The target is an Hpt domain-containing protein from Roseinatronobacter, possibly a single domain of it. The site is mostly helical. It combines hydrophobic residues such as L14, L17, L22, F26 and L67 with charged ones such as E13, D29, E61 and R63.

Target sequence: MIAQLYEETRLDELLSLGGAELRDHFLADIQRCQAQLTQSMTFAASDQRQGLEQSRRVLHELRGISLTIGAAPLVKLCAEAEAYCDMGSLQDVIDRHADILTMCAALSDRISAHSAGLS

The binder is an antibody Fv, and its starting sequence is: VH: QVHLVQSGAEVKEPGSSVTVSCKASGGTLRYLIMSWVRQAPGQGLEWMGGILPILAATTSAQRFQGRVTFTADESTTTVYMDLSSLRSDDTAVYYCARPDSGSGSFSSSPYGNYGISWGQGTLVTVSS VL: EIVMTQSPATLSLSSGERATLSCRASRSIGGNSAWYQQKPGQAPRLLIYDASYRATGFSARFAGSGSGTEFTLTISSLQSEDSAIYYCQQSSLFTRYTFGQGTKVEIK

A model of the two together, with the target as the first chain:
Amino acid sequence: MIAQLYEETRLDELLSLGGAELRDHFLADIQRCQAQLTQSMTFAASDQRQGLEQSRRVLHELRGISLTIGAAPLVKLCAEAEAYCDMGSLQDVIDRHADILTMCAALSDRISAHSAGLS
Amino acid sequence: QVHLVQSGAEVKEPGSSVTVSCKASGGTLRYLIMSWVRQAPGQGLEWMGGILPILAATTSAQRFQGRVTFTADESTTTVYMDLSSLRSDDTAVYYCARPDSGSGSFSSSPYGNYGISWGQGTLVTVSS
Amino acid sequence: EIVMTQSPATLSLSSGERATLSCRASRSIGGNSAWYQQKPGQAPRLLIYDASYRATGFSARFAGSGSGTEFTLTISSLQSEDSAIYYCQQSSLFTRYTFGQGTKVEIK
Repeated sequence: MIAQLYEETRLDELLSLGGAELRDHFLADIQRCQAQLTQSMTFAASDQRQGLEQSRRVLHELRGISLTIGAAPLVKLCAEAEAYCDMGSLQDVIDRHADILTMCAALSDRISAHSAGLS
Repeated sequence: QVHLVQSGAEVKEPGSSVTVSCKASGGTLRYLIMSWVRQAPGQGLEWMGGILPILAATTSAQRFQGRVTFTADESTTTVYMDLSSLRSDDTAVYYCARPDSGSGSFSSSPYGNYGISWGQGTLVTVSS
Repeated sequence: EIVMTQSPATLSLSSGERATLSCRASRSIGGNSAWYQQKPGQAPRLLIYDASYRATGFSARFAGSGSGTEFTLTISSLQSEDSAIYYCQQSSLFTRYTFGQGTKVEIK
């Protein structure tokens, strides 16, 4: 089975429920998680244990957002990165950081495009 | 892992109202839909509705519209179900439930290690 | 709106046998079905989601299959702890769910 970046039917059903207000909340919080993850990964260079714990918490929140909107590939990446945070494996988290950010950006673009159809 | 703890059993008179609470520990309410399901004695599962806490956006099954209200308090991570105009066939165990993907993991499934966390259930008995 | 119809109502089998539970949707739901296990006095547990993916905590003896209107839960080698009521569920609408009436599985 070839996994999609996110499940469009699930996202569409959510946005039909919550409209532009829900869209704006998702966009703001995805952007906040991207920024917080970058901050915590940068901090991990100075204090690895605390940086990884901060990163794990951000990844957990992002995984929850992703689960709700049906972004299965992002759920999977966040879950793997979370596991590596728990294992103390900083390099494996670093290796996934760019892909996580790319998927967040793609998801934000899709959410924004959906609102253009709602207005 | 999220743990959902519900309020205790209640005995109510017909025509009255009940509020069942569901407190989530170990996670945020913000983005995950909390669903409510009930089960009358000896009967199957019946979906009642749910709430998306970030907006307090709700949906309910048609048979409960006008009688059920869902609310959320993010500061206490608690969701509430209010059922009014109670009648004897509302006697049931009421459950809250929400998605739970557990801690970080490696998995081939589309959503990783996917599951549902359920509250322990709240028995509401409506006297006949 | 979608009605989920389960059969049989009760399935009585010996330990080690293969159990097959059926669920029919009144109209196509694609692969958007789930199965739940419920033991007496307990909350239901998610067993199968999206027709065929097993939830955390269940052995490979449990397998789900089907699409469209016909869905099947198979227990390949029935154990005493599998005695429960099994519910199928339509989950094609994210905020609305419909449960079947349940199939009781008993060990002789």

Binder residues carry the prefix VH or VL, and residues without one belong to the target. Numbering runs sequentially along each chain. Every structure and binding outcome here is a computed prediction, with no affinity measurement behind it.

What does VH Y111W do in CDR-H3, where the tyrosine hydrogen-bonds to E7 and lies against L67, G70 and A72? Predicted binding is about the same. Tryptophan keeps the nonpolar contacts and reaches V75 but loses the bond to E7, so the gain and loss may cancel. Tyrosine stays.

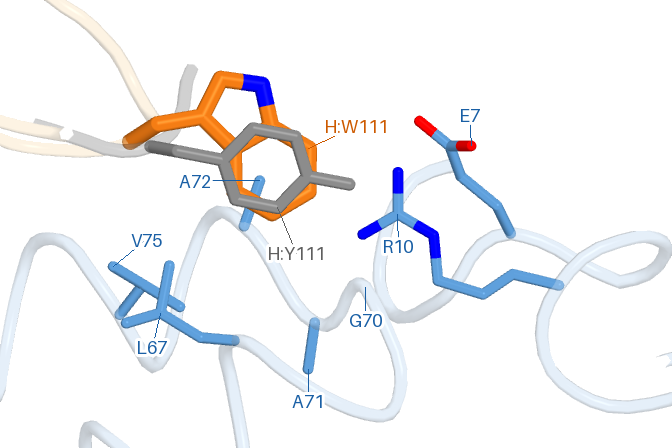
VH Y111W near E7, L67, G70, A72 and V75, with the old side chain gray, the new one orange and target residues blue. Throughout, dashed lines are the polar contacts of just the one model drawn; a bond that most other predictions lack is treated as absent in the text.

How does VH Y31R fare in CDR-H1, replacing a ring that rests on F26 and I65 in a residue joined to T68 by a backbone hydrogen bond? It is predicted to bind far more weakly, and is dropped. No reliable pose emerges. A long, charged chain may be a poor substitute for a ring on this partly hydrophobic surface.

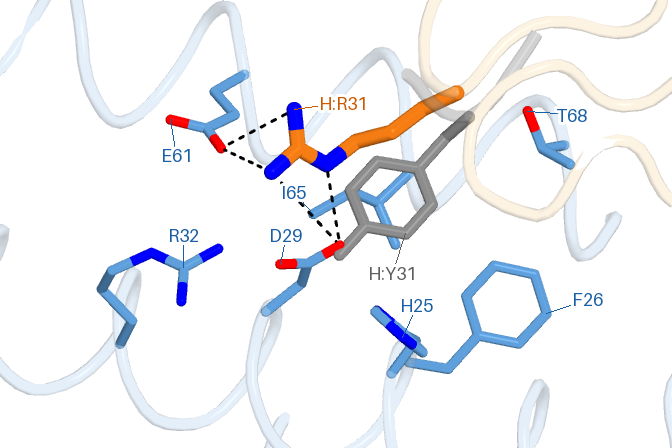
VH Y31R with H25, F26, D29, R32, E61, I65 and T68.

In CDR-L3, VL F94 sits against E13 and L14, so what follows when VL F94Y adds a hydroxyl? Expected affinity hardly moves. The tyrosine only grazes E13, and hydrogen bonds to R63 are lost. Meanwhile VH Y31 bonds to E61, and VH L32 and VH P99 meet L67, perhaps compensating. The mutation is not kept.

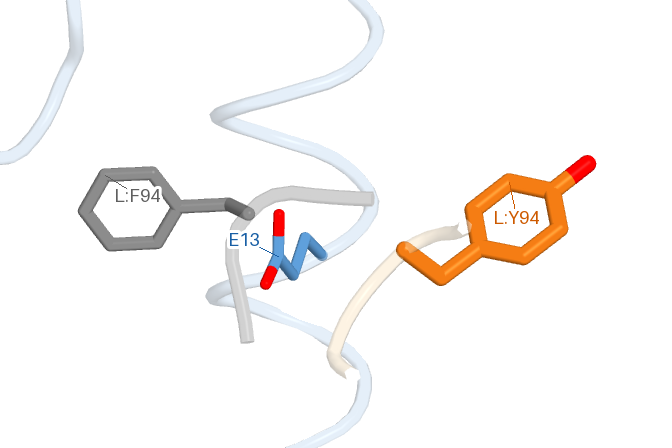
VL F94Y beside E13, with the old binder overlaid on the new pose.

What about VH S107Q, which lengthens a CDR-H3 serine that only brushes K76? This is predicted to weaken binding, so serine remains. The variant has no dependable pose from which to read a cause, though the loop may need a small residue here.

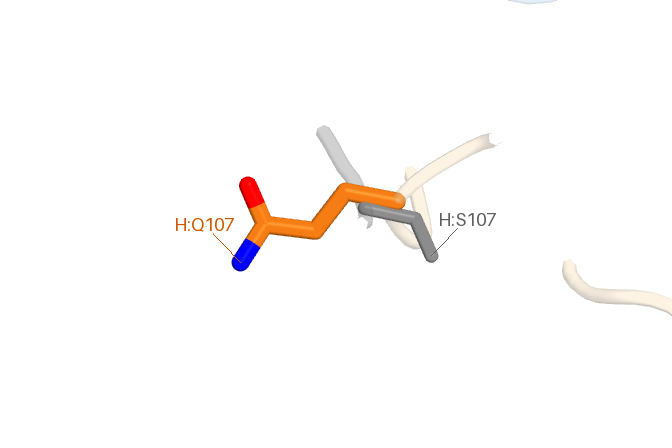
VH S107Q overlaid on the earlier design's pose, with no target residue close enough to draw.

Can VH P110M, at a CDR-H3 proline just reaching A72, be combined with VL F94Y, at the ring against E13 and L14? Predicted binding is much weaker, the pose is uncertain, and both are discarded. Since VL F94Y alone changed little, suspicion falls on the combination or on losing the proline, which may hold the loop in shape.

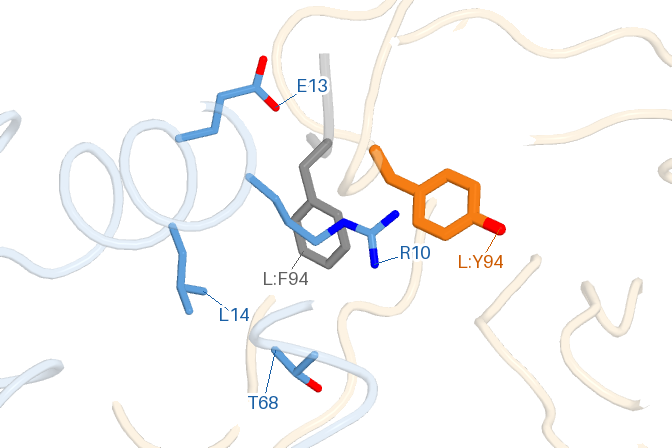
VL F94Y with R10, E13, L14 and T68.

What happens when VH L32Q makes a polar residue of the CDR-H1 leucine that skims G64, L67 and T68? Predicted binding is essentially unchanged, and leucine is retained. Glutamine skims the same residues, suggesting that this position contributes little directly. CDR-H3 gains contacts with L67 and K76 while giving up others with R63, A79 and A83.

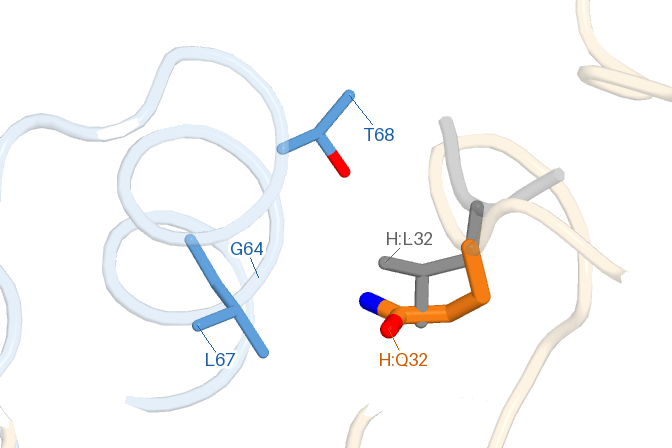
VH L32Q with G64, L67 and T68.

In CDR-H2, the methyl group of VH A57 rests on L17, so what comes of VH A57Y? It is expected to reduce affinity sharply, and alanine stays. The complex cannot be modelled with confidence, but a large ring plausibly disturbs a close fit.

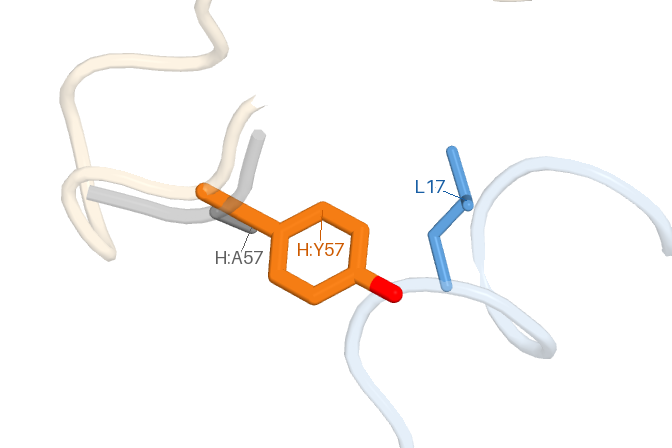
VH A57Y beside L17.

How does the interface respond to VH S101N, at a CDR-H3 serine that hydrogen-bonds to R63 through both backbone and side chain? The variant is predicted to bind about as tightly as before, and is not adopted. Asparagine keeps the backbone bond and trades the other for packing against R63 and L67, apparently an even exchange.

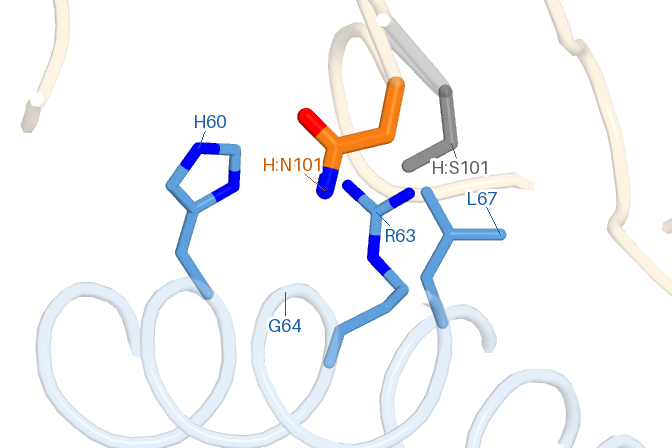
VH S101N with H60, R63, G64 and L67.

What is the effect of VL L93S in CDR-L3, where the leucine makes only glancing contact with E13? The mutation is predicted to strengthen binding, and this becomes the best design so far. Serine hydrogen-bonds to E13. A small hydroxyl probably suits the carboxylate better than a hydrocarbon chain that cannot bond to it.

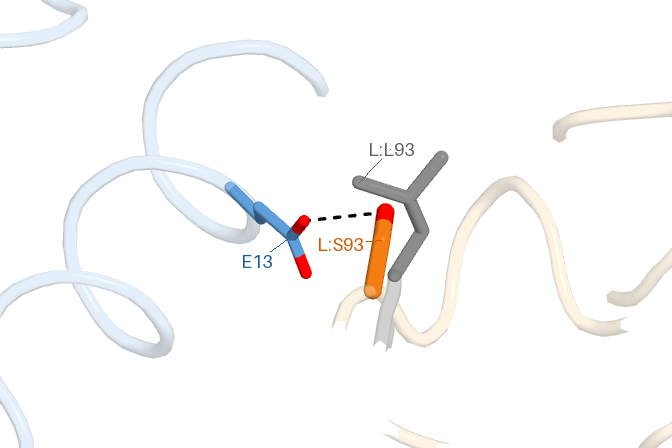
VL L93S beside E13.

With that serine in place, what do VH G104L and VH Y114F do together in CDR-H3? The glycine lightly touches R63, A79, E82 and A83, and the tyrosine leans on L67. The pair is predicted to diminish binding and is set aside. Leucine packs against A83 and phenylalanine still meets L67, but backbone bonds from VH G102 to R63 and from VH S105 to A79 disappear. The loop may be displaced, though this trial cannot say by which mutation.

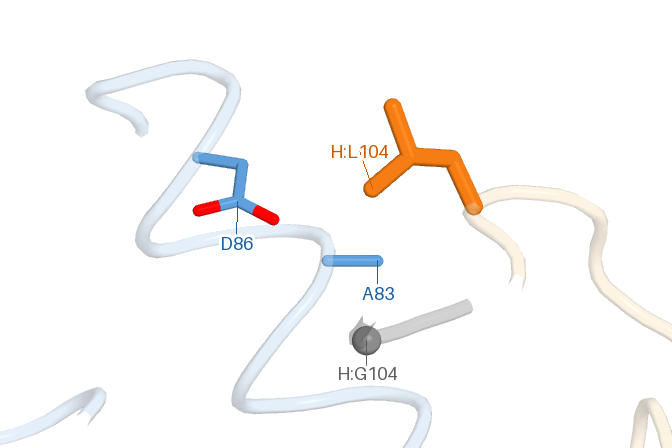
VH G104L with A83 and D86, the old binder overlaid on the new pose.

VH S107 lies at the edge of K76, so what does the negative charge of VH S107D bring? Predicted binding is weaker, and serine again remains. Aspartate makes a backbone hydrogen bond with K76 but no salt bridge, while the loop loses bonds to R63 and A79. Like the glutamine result, this suggests that a larger residue unsettles the loop.

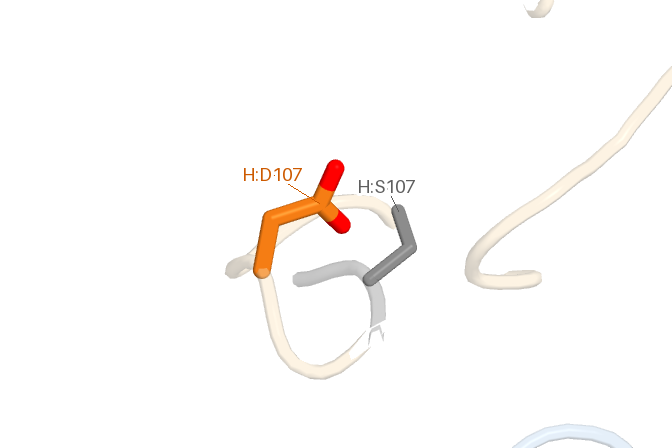
VH S107D, with no target residue near enough to show.

How does VL F94Y behave next to VL S93, now that the phenylalanine contacts R10, E13, L14 and L17 and has a backbone hydrogen bond to E13? This time it is expected to reduce affinity, so it is left out. Tyrosine keeps only L14. The ring seems better seated in this design than in the starting one, leaving more to lose.

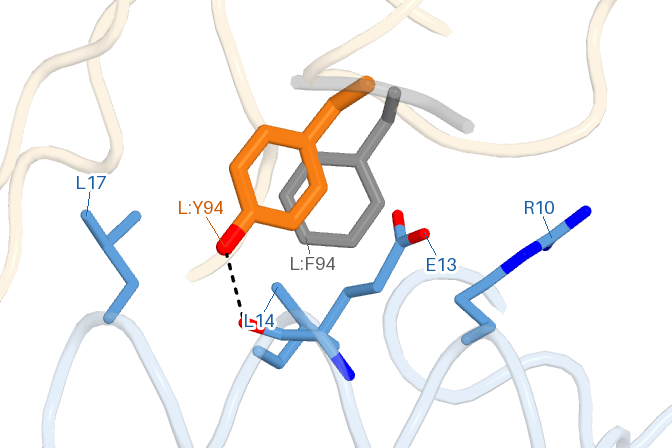
VL F94Y with R10, E13, L14 and L17.

What if CDR-H2 is trimmed by VH I54V and VH L55G, where the isoleucine meets H25 and the leucine meets E21, L22 and H25? The variant is predicted to bind more tightly, and both mutations join the best design so far. Valine still contacts H25, while glycine scarcely reaches L22 and H25. In CDR-H1, VH R30 gains a hydrogen bond to H25, VH Y31 packs against E61 and VH L32 against G64, although a bond to R63 and some packing on E13 are lost elsewhere. Less bulk may let the neighboring loop settle, but neither mutation can be credited alone.

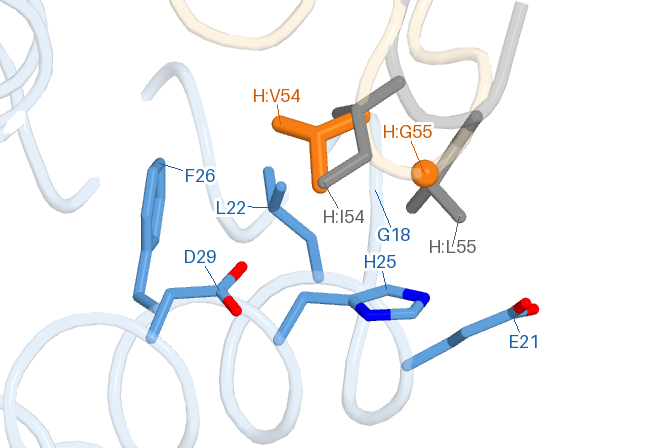
VH I54V and VH L55G with G18, E21, L22, H25, F26 and D29.

On this design, what does VH G104L do by itself, replacing a glycine that brushes R63, A79, E82, A83 and D86? It is predicted to bind more weakly, and glycine is kept. The pose shifts, leaving leucine in faint contact with R10. The backbone bond from VH G102 to R63 goes, as does some CDR-H1 packing on G64 and T68. The loop probably depends on glycine's small size or flexibility.

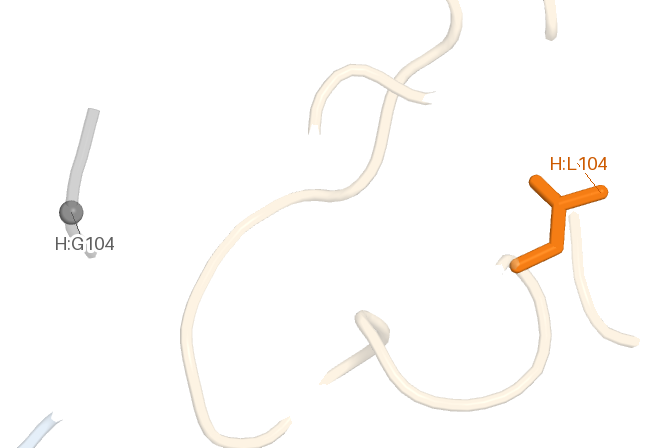
VH G104L with the old binder overlaid on the new pose and no target residue in drawing range.

With CDR-H2 trimmed and VH A57 still against L17, how does VH A57Y turn out? Predicted binding is again far weaker, and the mutation is rejected. Yet tyrosine packs against L17, G18 and L22 and hydrogen-bonds to E21 and the backbone of G18. These contacts do not explain the result. The ring may wedge its neighbors away, since VH I33 and VH L52 lose T68 and VL T95 loses L17.

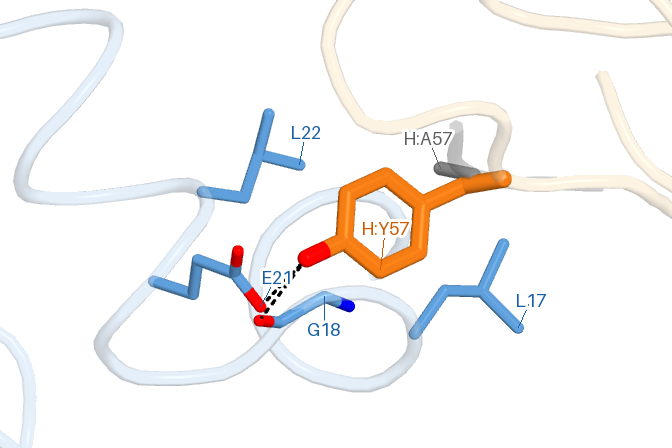
VH A57Y with L17, G18, E21 and L22.

What does a positive charge do in VH G104K, given the glycine's light contacts with R63, A79, E82, A83 and D86? It is predicted to weaken binding and is not carried forward. Lysine forms a salt bridge with D86 and lies along E82 and A83, but it approaches the like-charged R56, and the backbone bond between VH S105 and A79 is lost. As with leucine, a side chain here seems to cost the loop its backbone fit.

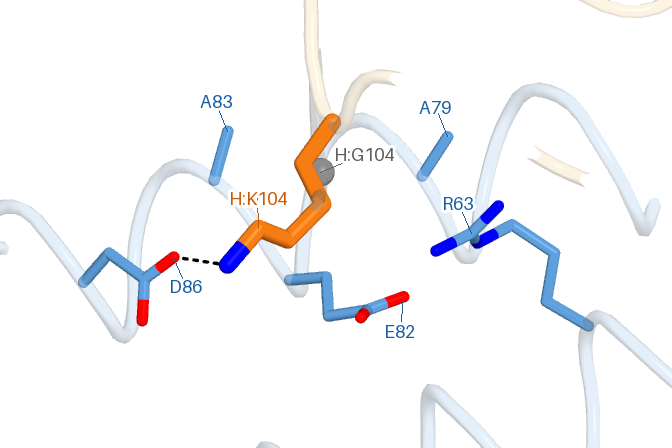
VH G104K with R63, A79, E82, A83 and D86.

What comes of VH Y31H, where the tyrosine now rests on D29, E61 and I65 and keeps its backbone hydrogen bond to T68? The mutation is predicted to boost binding and is kept. Histidine preserves those contacts and adds a hydrogen bond to D29. Unlike arginine, it offers a compact ring as well as a hydrogen-bond donor, which likely suits a spot that is both hydrophobic and acidic.

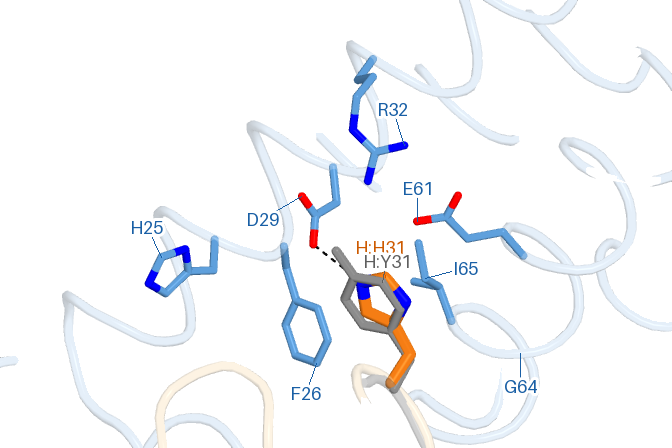
VH Y31H with H25, F26, D29, R32, E61, G64 and I65.

That variant is the best design overall, carrying VH Y31H, VH I54V, VH L55G and VL L93S. Its interface is modelled with confidence, and it is predicted to bind far more tightly than the starting design.

Final sequence: VH: QVHLVQSGAEVKEPGSSVTVSCKASGGTLRHLIMSWVRQAPGQGLEWMGGILPVGAATTSAQRFQGRVTFTADESTTTVYMDLSSLRSDDTAVYYCARPDSGSGSFSSSPYGNYGISWGQGTLVTVSS VL: EIVMTQSPATLSLSSGERATLSCRASRSIGGNSAWYQQKPGQAPRLLIYDASYRATGFSARFAGSGSGTEFTLTISSLQSEDSAIYYCQQSSSFTRYTFGQGTKVEIK

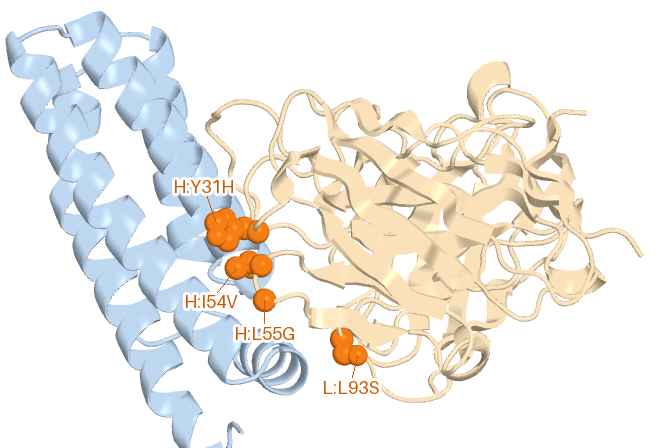
The whole final complex, with the target pale blue, the binder pale orange and the side chains that differ from the start as orange spheres.

So what does this target want from a binder? At its acidic residues, the predictions favor compact hydrogen-bond donors: VL S93 for E13 and VH H31 for D29, beside the salt bridge from VH R30. On its hydrophobic patches they favor keeping the aromatic rings, with VL F94 on L14 and L17, VH Y111 and VH Y114 on L67, and VH F106 on A83, Y84 and M87, though that last position was never varied. Facing L17, L22 and H25, they favor a slim CDR-H2, with VH V54 and VH G55 as a pair and alanine at VH 57. In CDR-H3 they favor glycine at VH 104, serine at VH 107 and probably proline at VH 110, which appear to support the loop's backbone bonds to R63 and A79.

The predictions argue against arginine at VH 31, tyrosine at VH 57, tyrosine at VL 94 once VL S93 is present, and larger side chains at VH 104 or VH 107. Even a new salt bridge or hydrogen bond can come with weaker predicted binding when the surrounding loops lose their fit.